How does a small protein grip a surface that mixes oily side chains, charged groups and exposed backbone? This site on an acetyltransferase family protein from Mycobacteroides abscessus has all three, and any polar group a binder covers needs a substitute for the water it loses.

The target sequence: MATEQIQGWSGGRDAFAAMLEIPGVSESLVWTARQRLATFVTPMPVCLRDGAQFYLRPILPGDSQRLARLSPRTVYRRFMGVPGKRMITYLFEVDYLEHFAWALTDEPDGLVVADARFIRHTDEPDSAELAFTVGDDYQGRGIGTLLMEALSVSAHASGVRRFTASVLAENHAMRSILNRYGARWKSDGPGVVTTILDVPHTRDLNLSPRASIQIDVATRQMVQALC

The starting minibinder, 87 residues long: MKTIPPPDGPPPTTEEEAKEYVEWVISKIRERDPKLEVEEIDVFGEDEEVFALISLHLKASDGVRFLLNFFFYKDGRIKIILNELPR

Predicted starting complex, target first:
């Protein structure tokens, strides 16, 4: 059983086996084939309207640690929404089923310059909360829209039909992205607005057909992987 | 010897106890893989449910890299998420 569960890992069998043998650790330990499959998705070249080429790939485990090193104010200012009370937990719980995330990088193996994710609501699993981070040097270039569209393809592929978002009222750039897709906003306390919107139909997206197919295929492969 | 680790002893309830638990786990792994390296350790503060998250980059003796994320819950639960890191 334990040996079969580590089959398909590139190595580290002694360390992995040791973890499974430690009292209490095996019962607390979680890993999934979905996370491993994410490491093998080839970064997809994508072009912004200005002709710049970036690479789209699933968020990888190490990316979460780097994002968590940002100060709370930096993370707060960069998210489209206001981070929830479970911000730290959400950053590390990407499982490509309940919490799905895309990263944009400037090279195939480069640093994450932006990411976008949806996290399914526990009580309404066909609805998911959006969260975006776009690095300061990359704002205003259509990256948020590109990531919104990539998430929309993944949402359709995984059975998410609605998005929710909480956004700083002053974050006009991110509200403009969601307004394009029909967002209507309600006040939710001082300086915060919220919305619910249907996941945009793939026919209403500006992604190339090739990019849309690649995102759909990768999402379905990860969603349907066995643990 | 110190306090018996979970599940036979009490779970960690402070960041210091959480770090001790993580060090104990690493020492047990090194019994099977003595050349295991700890490349990075980060300790993140609490949120509504978690009082500490301890995140480690490990490098096994064959060069394969892992990420271990230890979630220490306020209710005493421990969750450990293991991922393979790219080279």
């Amino acid at each position: 059983m334990a040996t079969e569960q580590i089959q398909g890992w590139s190595g580290g069998r002694d360390a992995f086996a040791a973890m499974l043998e430690i009292p209490g650790v095996s019962e607390s330990l979680v890993w999934t084939a979905r996370q491993r499959l994410a490491t093998f998705v080839t970064p997809m070249p994508v072009c912004l309207r200005d002709g710049a080429q970036f690479y789209l790939r699933p968020i990888l485990p190490g990316d979460s640690q780097r994002l968590a090193r940002l100060s709370p104010r930096t993370v707060y200012r960069r998210f489209m929404g206001v981070p929830g009370k479970r911000m730290i937990t959400y950053l590390f719980e990407v499982d490509y089923l309940e919490h799905f995330a895309w990263a944009l990088t400037d090279e195939p193996d480069g640093l994450v310059v932006a990411d976008a994710r949806f996290i399914r609501h526990t009580d309404e699993p066909d609805s998911a909360e959006l969260a975006f981070t776009v690095g300061d040097d990359y704002q205003g270039r259509g990256i948020g829209t590109l990531l919104m569209e990539a998430l929309s393809v993944s949402a359709h592929a995984s059975g998410v039909r609605r998005f929710t978002a909480s956004v700083l009222a002053e974050n006009h750039a991110m509200r403009s992205i969601l307004n394009r897709y029909g967002a209507r906003w309600k006040s939710d306390g001082p300086g915060v607005v919220t919305t619910i919107l249907d996941v945009p139909h793939t026919r209403d997206l500006n992604l190339s057909p090739r990019a849309s197919i690649q995102i759909d295929v990768a999402t379905r492969q990860m969603v349907q992987a066995l643990c | 010897m110190k306090t018996i680790p979970p599940p036979d002893g009490p779970p960690p309830t402070t960041e210091e106890e959480a770090k001790e638990y993580v060090e104990w786990v690493i020492s047990k792994i090194r019994e099977r893989d003595p050349k295991l390296e700890v490349e990075e350790i980060d300790v993140f503060g609490e949120d509504e449910e978690v009082f500490a998250l301890i995140s480690l980059h490990l490098k096994a003796s064959d060069g394969v890299r892992f990420l271990l994320n230890f979630f220490f819950y306020k209710d005493g639960r421990i969750k450990i998420i293991l991922n393979e890191l790219p080279r």

All structures and binding changes here are computed, not measured. Each mutant carries one replacement in the parent sequence, the best binder design so far.

## Phe66→Tyr

Phe66, on the binder's third strand, rests against target Trp9 and Gly12. In the Phe66→Tyr mutant, the predicted hold on the target is weaker. No reliable pose emerges, so it is only a guess that the added hydroxyl fits poorly.

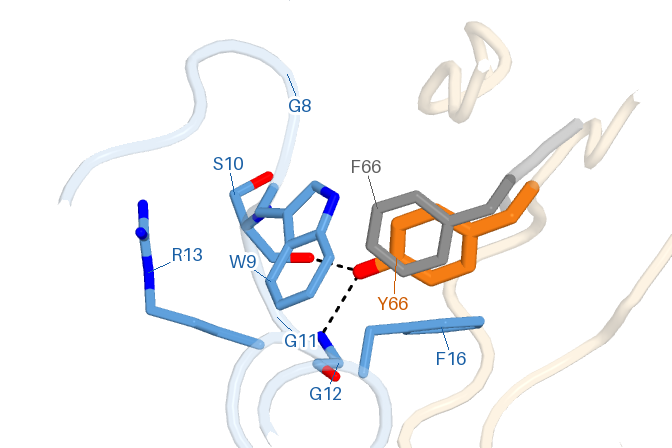
Phe66→Tyr, with the old side chain gray, the new one orange, and target residues including Trp9, Gly12 and Phe16 blue. In every panel, a dashed line is a polar contact in that particular model; some don't hold up in repeat predictions, and the text doesn't count them.

## Leu67→Met

Next door, binder Leu67 touches target Pro61. Leu67→Met is worth a look because it hardly moves predicted binding. Methionine keeps that contact and reaches target Gln65, suggesting that either nonpolar side chain serves. The parent sequence keeps leucine.

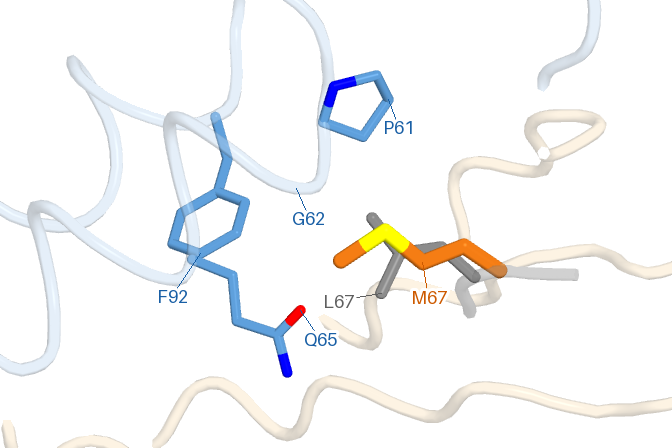
Leu67→Met beside target Pro61 and Gln65.

## Lys28→Tyr

Lys28, on the binder's first helix, lies against target Ile22. Lys28→Tyr leaves the modelled hold tighter, and joins the parent sequence. Tyrosine covers target Ala18 and Glu21 and hydrogen-bonds to the glutamate. A broad ring with a polar tip probably suits this partly oily, partly acidic helix.

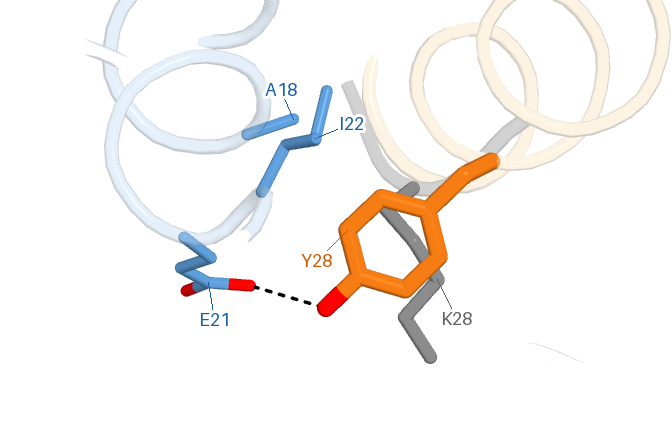
Lys28→Tyr with target Ala18, Glu21 and Ile22.

## Asn69→Tyr

Asn69, on the binder's third strand, hydrogen-bonds to target Gln65. With Asn69→Tyr, the predicted hold is much weaker. Tyrosine gives up that bond and leans on target Phe92. The ring may be too bulky here, even with an aromatic partner.

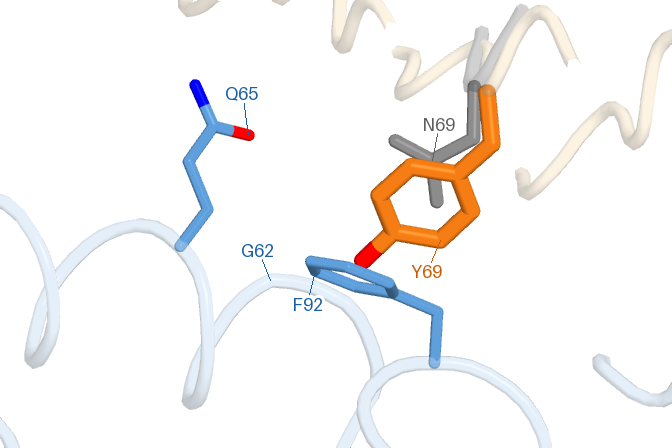
Asn69→Tyr near target Gln65 and Phe92.

## Glu49→Leu

Glu49, in a binder loop, forms a salt bridge with target Arg86. Glu49→Leu deserves attention because it improves predicted binding, and it is carried forward. Leucine only grazes target Thr89, but binder Val50 now meets that threonine, while binder Asn69 and Phe71 meet target Phe92. The benefit may therefore be indirect.

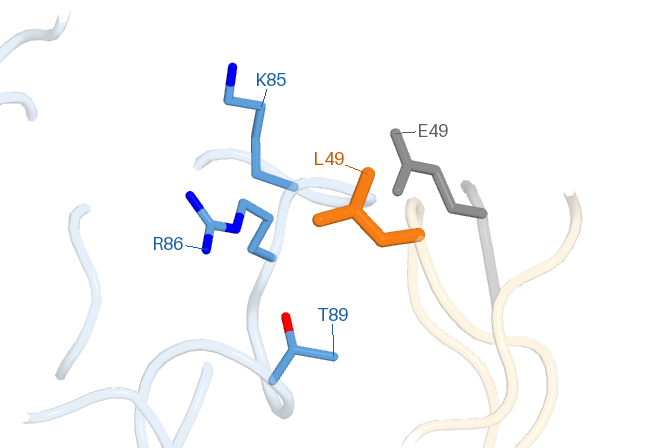
Glu49→Leu with target Lys85, Arg86 and Thr89.

## Ile29→Gln

Ile29, on the binder's first helix, nestles among target Ala15, Ala18, Met19 and Ile22. Ile29→Gln leaves the computed hold far looser than the parent sequence's. Glutamine reaches target Trp9 but loses the alanines, and binder Tyr28 loses its bond to target Glu21. A polar amide is probably costly in such oily surroundings.

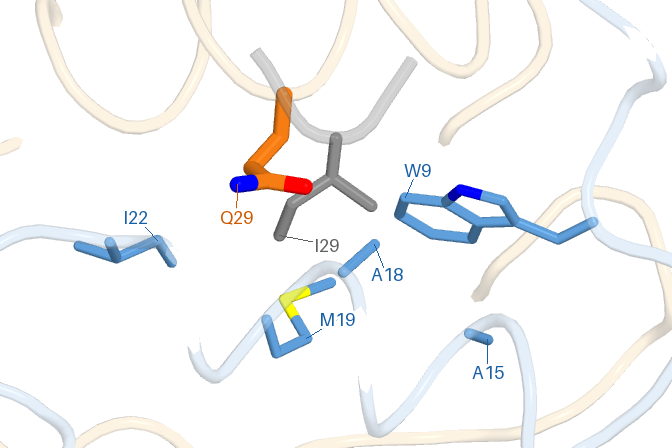
Ile29→Gln among target Ala15, Ala18, Met19 and Ile22.

## Leu85→Tyr

Leu85, on the binder's fourth strand, just brushes target Gly62. In the Leu85→Tyr mutant, the predicted grip is much weaker. Tyrosine makes only glancing contact with target Pro61, Gly62 and Arg66, which does not explain so large a drop.

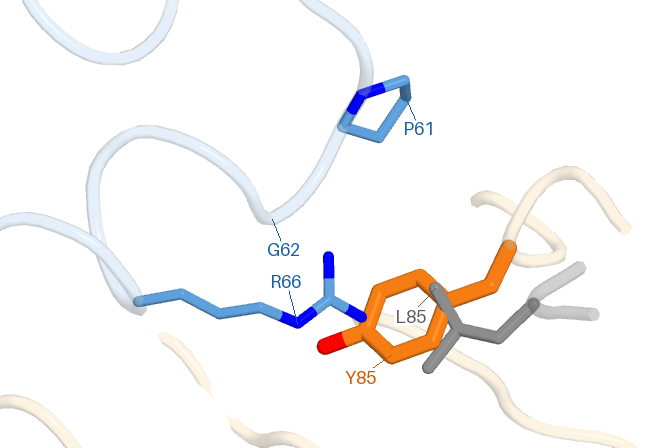
Leu85→Tyr near target Pro61, Gly62 and Arg66.

## Lys79→Met

On the same strand, binder Lys79 makes a salt bridge to target Glu93. Lys79→Met is notable because it badly impairs predicted binding. The pose shifts, and methionine only skims target Gly24 and Ile88. Lysine's particular combination of shape and charge may help seat the binder.

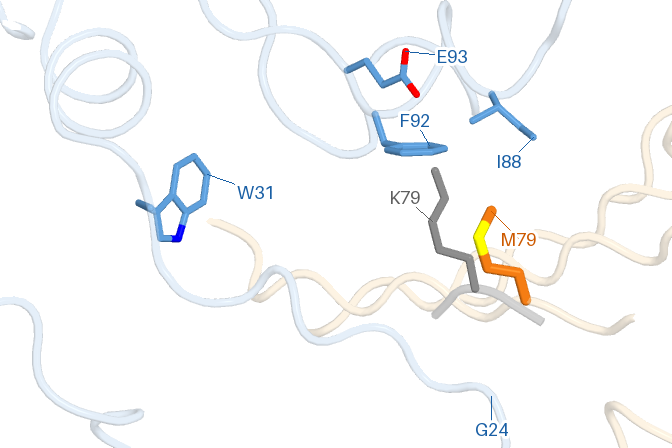
Lys79→Met with target Gly24, Ile88 and Glu93.

## Ile80→Thr

Binder Ile80, also on the fourth strand, presses on target Val25 and makes a backbone hydrogen bond to target Ser28. Ile80→Thr leaves the modelled hold far looser. There is no dependable pose to inspect, but the smaller, polar threonine may give up needed hydrophobic packing.

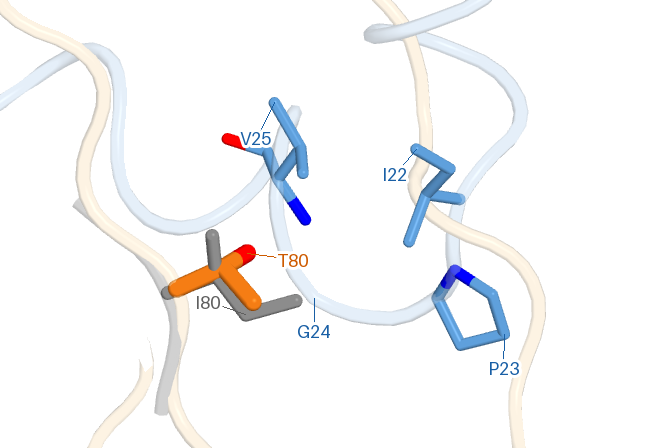
Ile80→Thr laid onto the earlier design's pose, near target Gly24 and Val25.

## Asp42→Glu

Asp42, on the binder's first strand, pairs its charge with target Arg69. In the Asp42→Glu mutant, the predicted hold is stronger, making this the new parent sequence. Glutamate keeps the salt bridge and also lies against the arginine, probably thanks to its extra methylene. Elsewhere, binder Ile80 gains a backbone bond to target Gly24, while binder Lys79 loses its bridge to target Glu93.

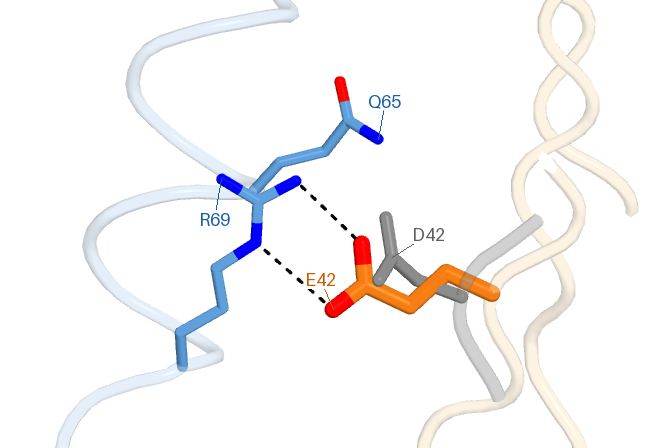
Asp42→Glu beside target Gln65 and Arg69.

## Leu82→Ala

Leu82, on the binder's fourth strand, contacts target Trp9, Phe16 and Met19. Leu82→Ala merits a look because it sharply reduces predicted binding. A backbone hydrogen bond to target Thr32 survives, but the packing disappears. Alanine is apparently too short to reach this hydrophobic cluster.

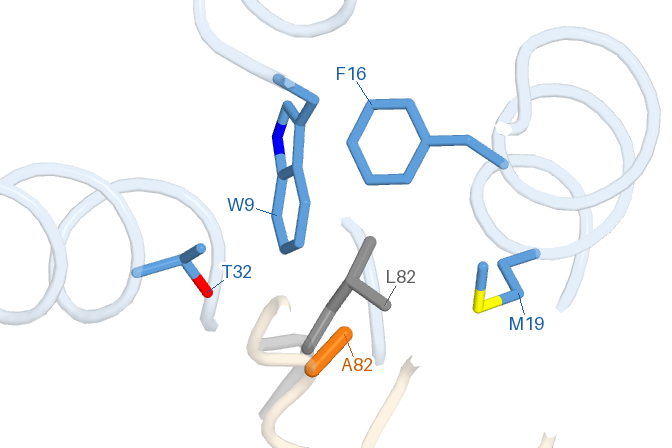
Leu82→Ala with target Trp9, Phe16, Met19 and Thr32.

## Ser55→Thr

Ser55, on the binder's second strand, touches and hydrogen-bonds to target Gln65. Ser55→Thr greatly loosens the computed hold. Threonine still touches the glutamine, but neither it nor binder His57 bonds to it now. The added methyl may disturb the geometry those bonds need.

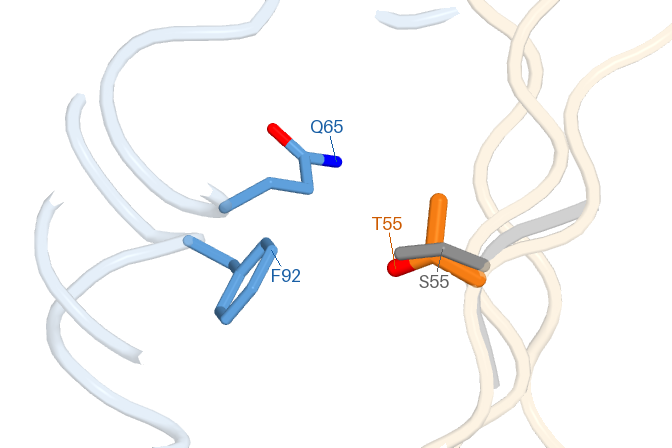
Ser55→Thr near target Gln65 and Phe92.

## Ile80→Arg

Binder Ile80 now sits against target Gly24 and Val25, bonded to the glycine backbone to backbone. With Ile80→Arg, the predicted hold is far weaker. The binder cannot be placed with confidence, plausibly because a long, charged side chain is ill suited to this close, nonpolar contact.

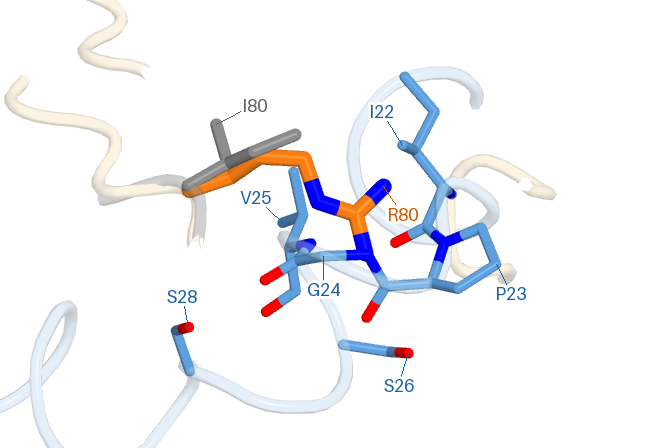
Ile80→Arg overlaid on the earlier design's pose, near target Gly24, Val25 and Ser28.

## Ile80→Thr alongside Glu42

Ile80→Thr returns in a parent sequence carrying Glu42, where the isoleucine touches target Gly24 and Val25. The repeat is instructive because it again severely impairs predicted binding. No trustworthy pose results. Threonine branches as isoleucine does, so size and oiliness seem to matter beyond branching.

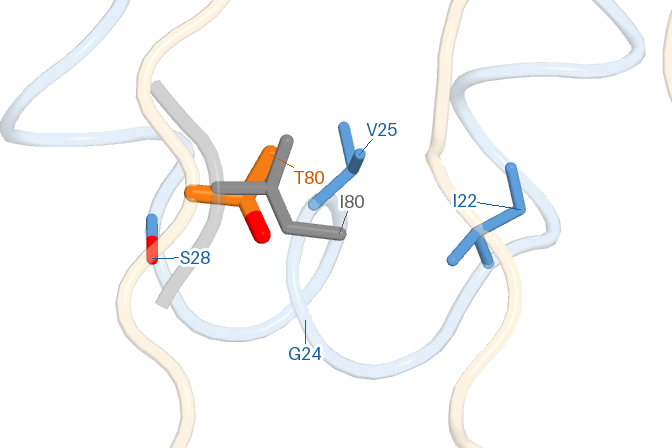
Ile80→Thr placed on the earlier design's pose, with target Ile22, Gly24 and Val25.

## Val64→Ser

Val64, on the binder's third strand, covers target Gly11 and Gly12. Val64→Ser leaves the modelled hold much looser. Serine scarcely reaches target Gly12. Since glycines offer no side chain, the binder probably has to supply the bulk here.

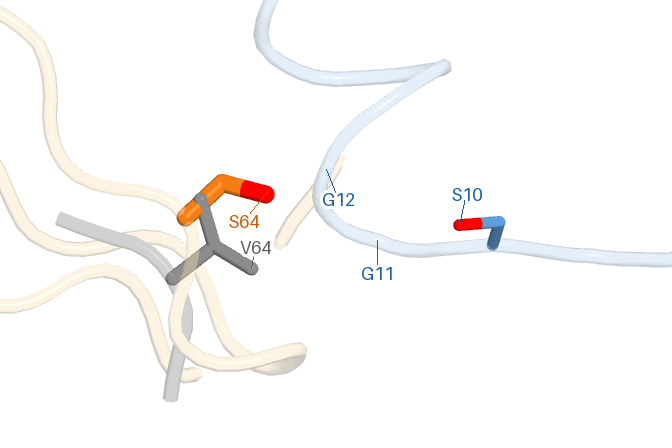
Val64→Ser beside target Ser10, Gly11 and Gly12.

## Phe44→Ile

Phe44, on the binder's first strand, spans target Gln65, Ala68 and Phe92. In the Phe44→Ile mutant, the predicted grip is much weaker. Isoleucine retains only target Phe92, suggesting that hydrophobicity cannot stand in for the ring's reach.

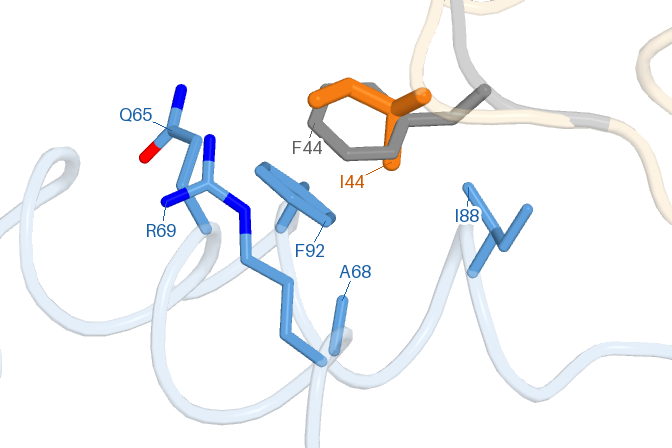
Phe44→Ile with target Gln65, Ala68 and Phe92.

## Lys79→Arg

Binder Lys79 now rests on target Trp31. Lys79→Arg is worth examining because it greatly weakens predicted binding. Arginine forms a salt bridge with target Glu93, but both this position and binder Phe71 lose contact with the tryptophan. Positive charge alone appears insufficient.

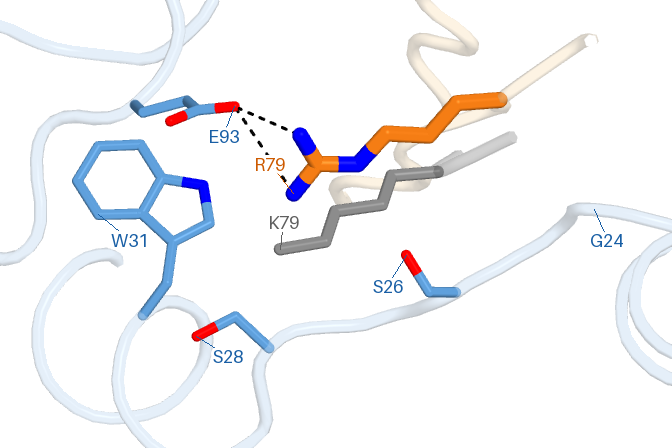
Lys79→Arg near target Trp31 and Glu93.

## Asn83→His

Asn83, on the binder's fourth strand, hydrogen-bonds to target Gln35 and touches target Pro61. Asn83→His leaves the computed hold looser than the parent sequence's. Histidine touches both residues but loses the bond, perhaps because its ring cannot reproduce the amide's geometry.

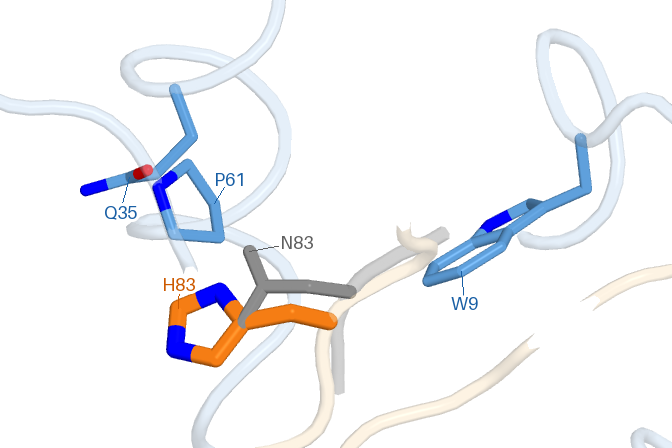
Asn83→His with target Trp9, Gln35 and Pro61.

## What this target wants

The best design combines Lys28→Tyr, Glu49→Leu and Asp42→Glu, and is predicted to bind far better than the start, with a confidently modelled interface.

Its sequence: MKTIPPPDGPPPTTEEEAKEYVEWVISYIRERDPKLEVEEIEVFGEDELVFALISLHLKASDGVRFLLNFFFYKDGRIKIILNELPR

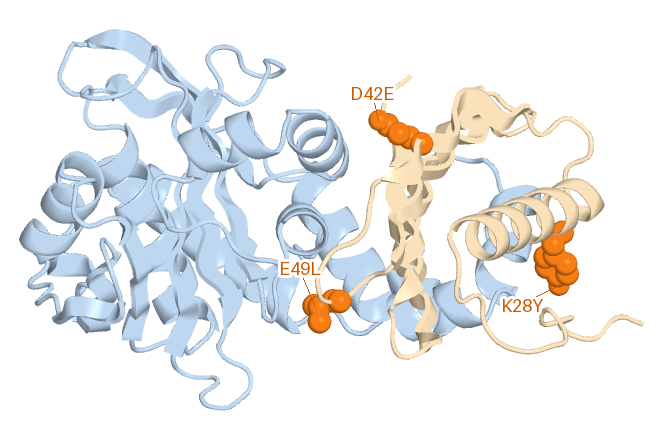
The whole final complex, with the target pale blue, the binder pale orange and side chains that differ from the start as orange spheres.

The predictions favor well-fitted nonpolar side chains across much of the interface. Binder Ile29 and Leu82 cover the oily patch around target Met19, and binder Ile80 meets target Gly24 and Val25. Binder Val64 and Phe66 lie over the target's glycine-rich loop, while binder Phe44 stretches an aromatic ring from target Gln65 to Phe92.

At polar contacts, they favor the right reach: binder Tyr28 for target Glu21, binder Glu42 for target Arg69, compact binder Ser55 and Asn69 near target Gln65, and binder Asn83 for target Gln35. In the binder, lysine beats methionine and arginine at 79, and position 67 accepts leucine or methionine. Leucine is preferred at 49 and 85, for less obvious reasons.

The same predictions argue against shrinking the hydrophobic anchors or making them polar, enlarging the compact polar residues, and assuming that every salt bridge helps.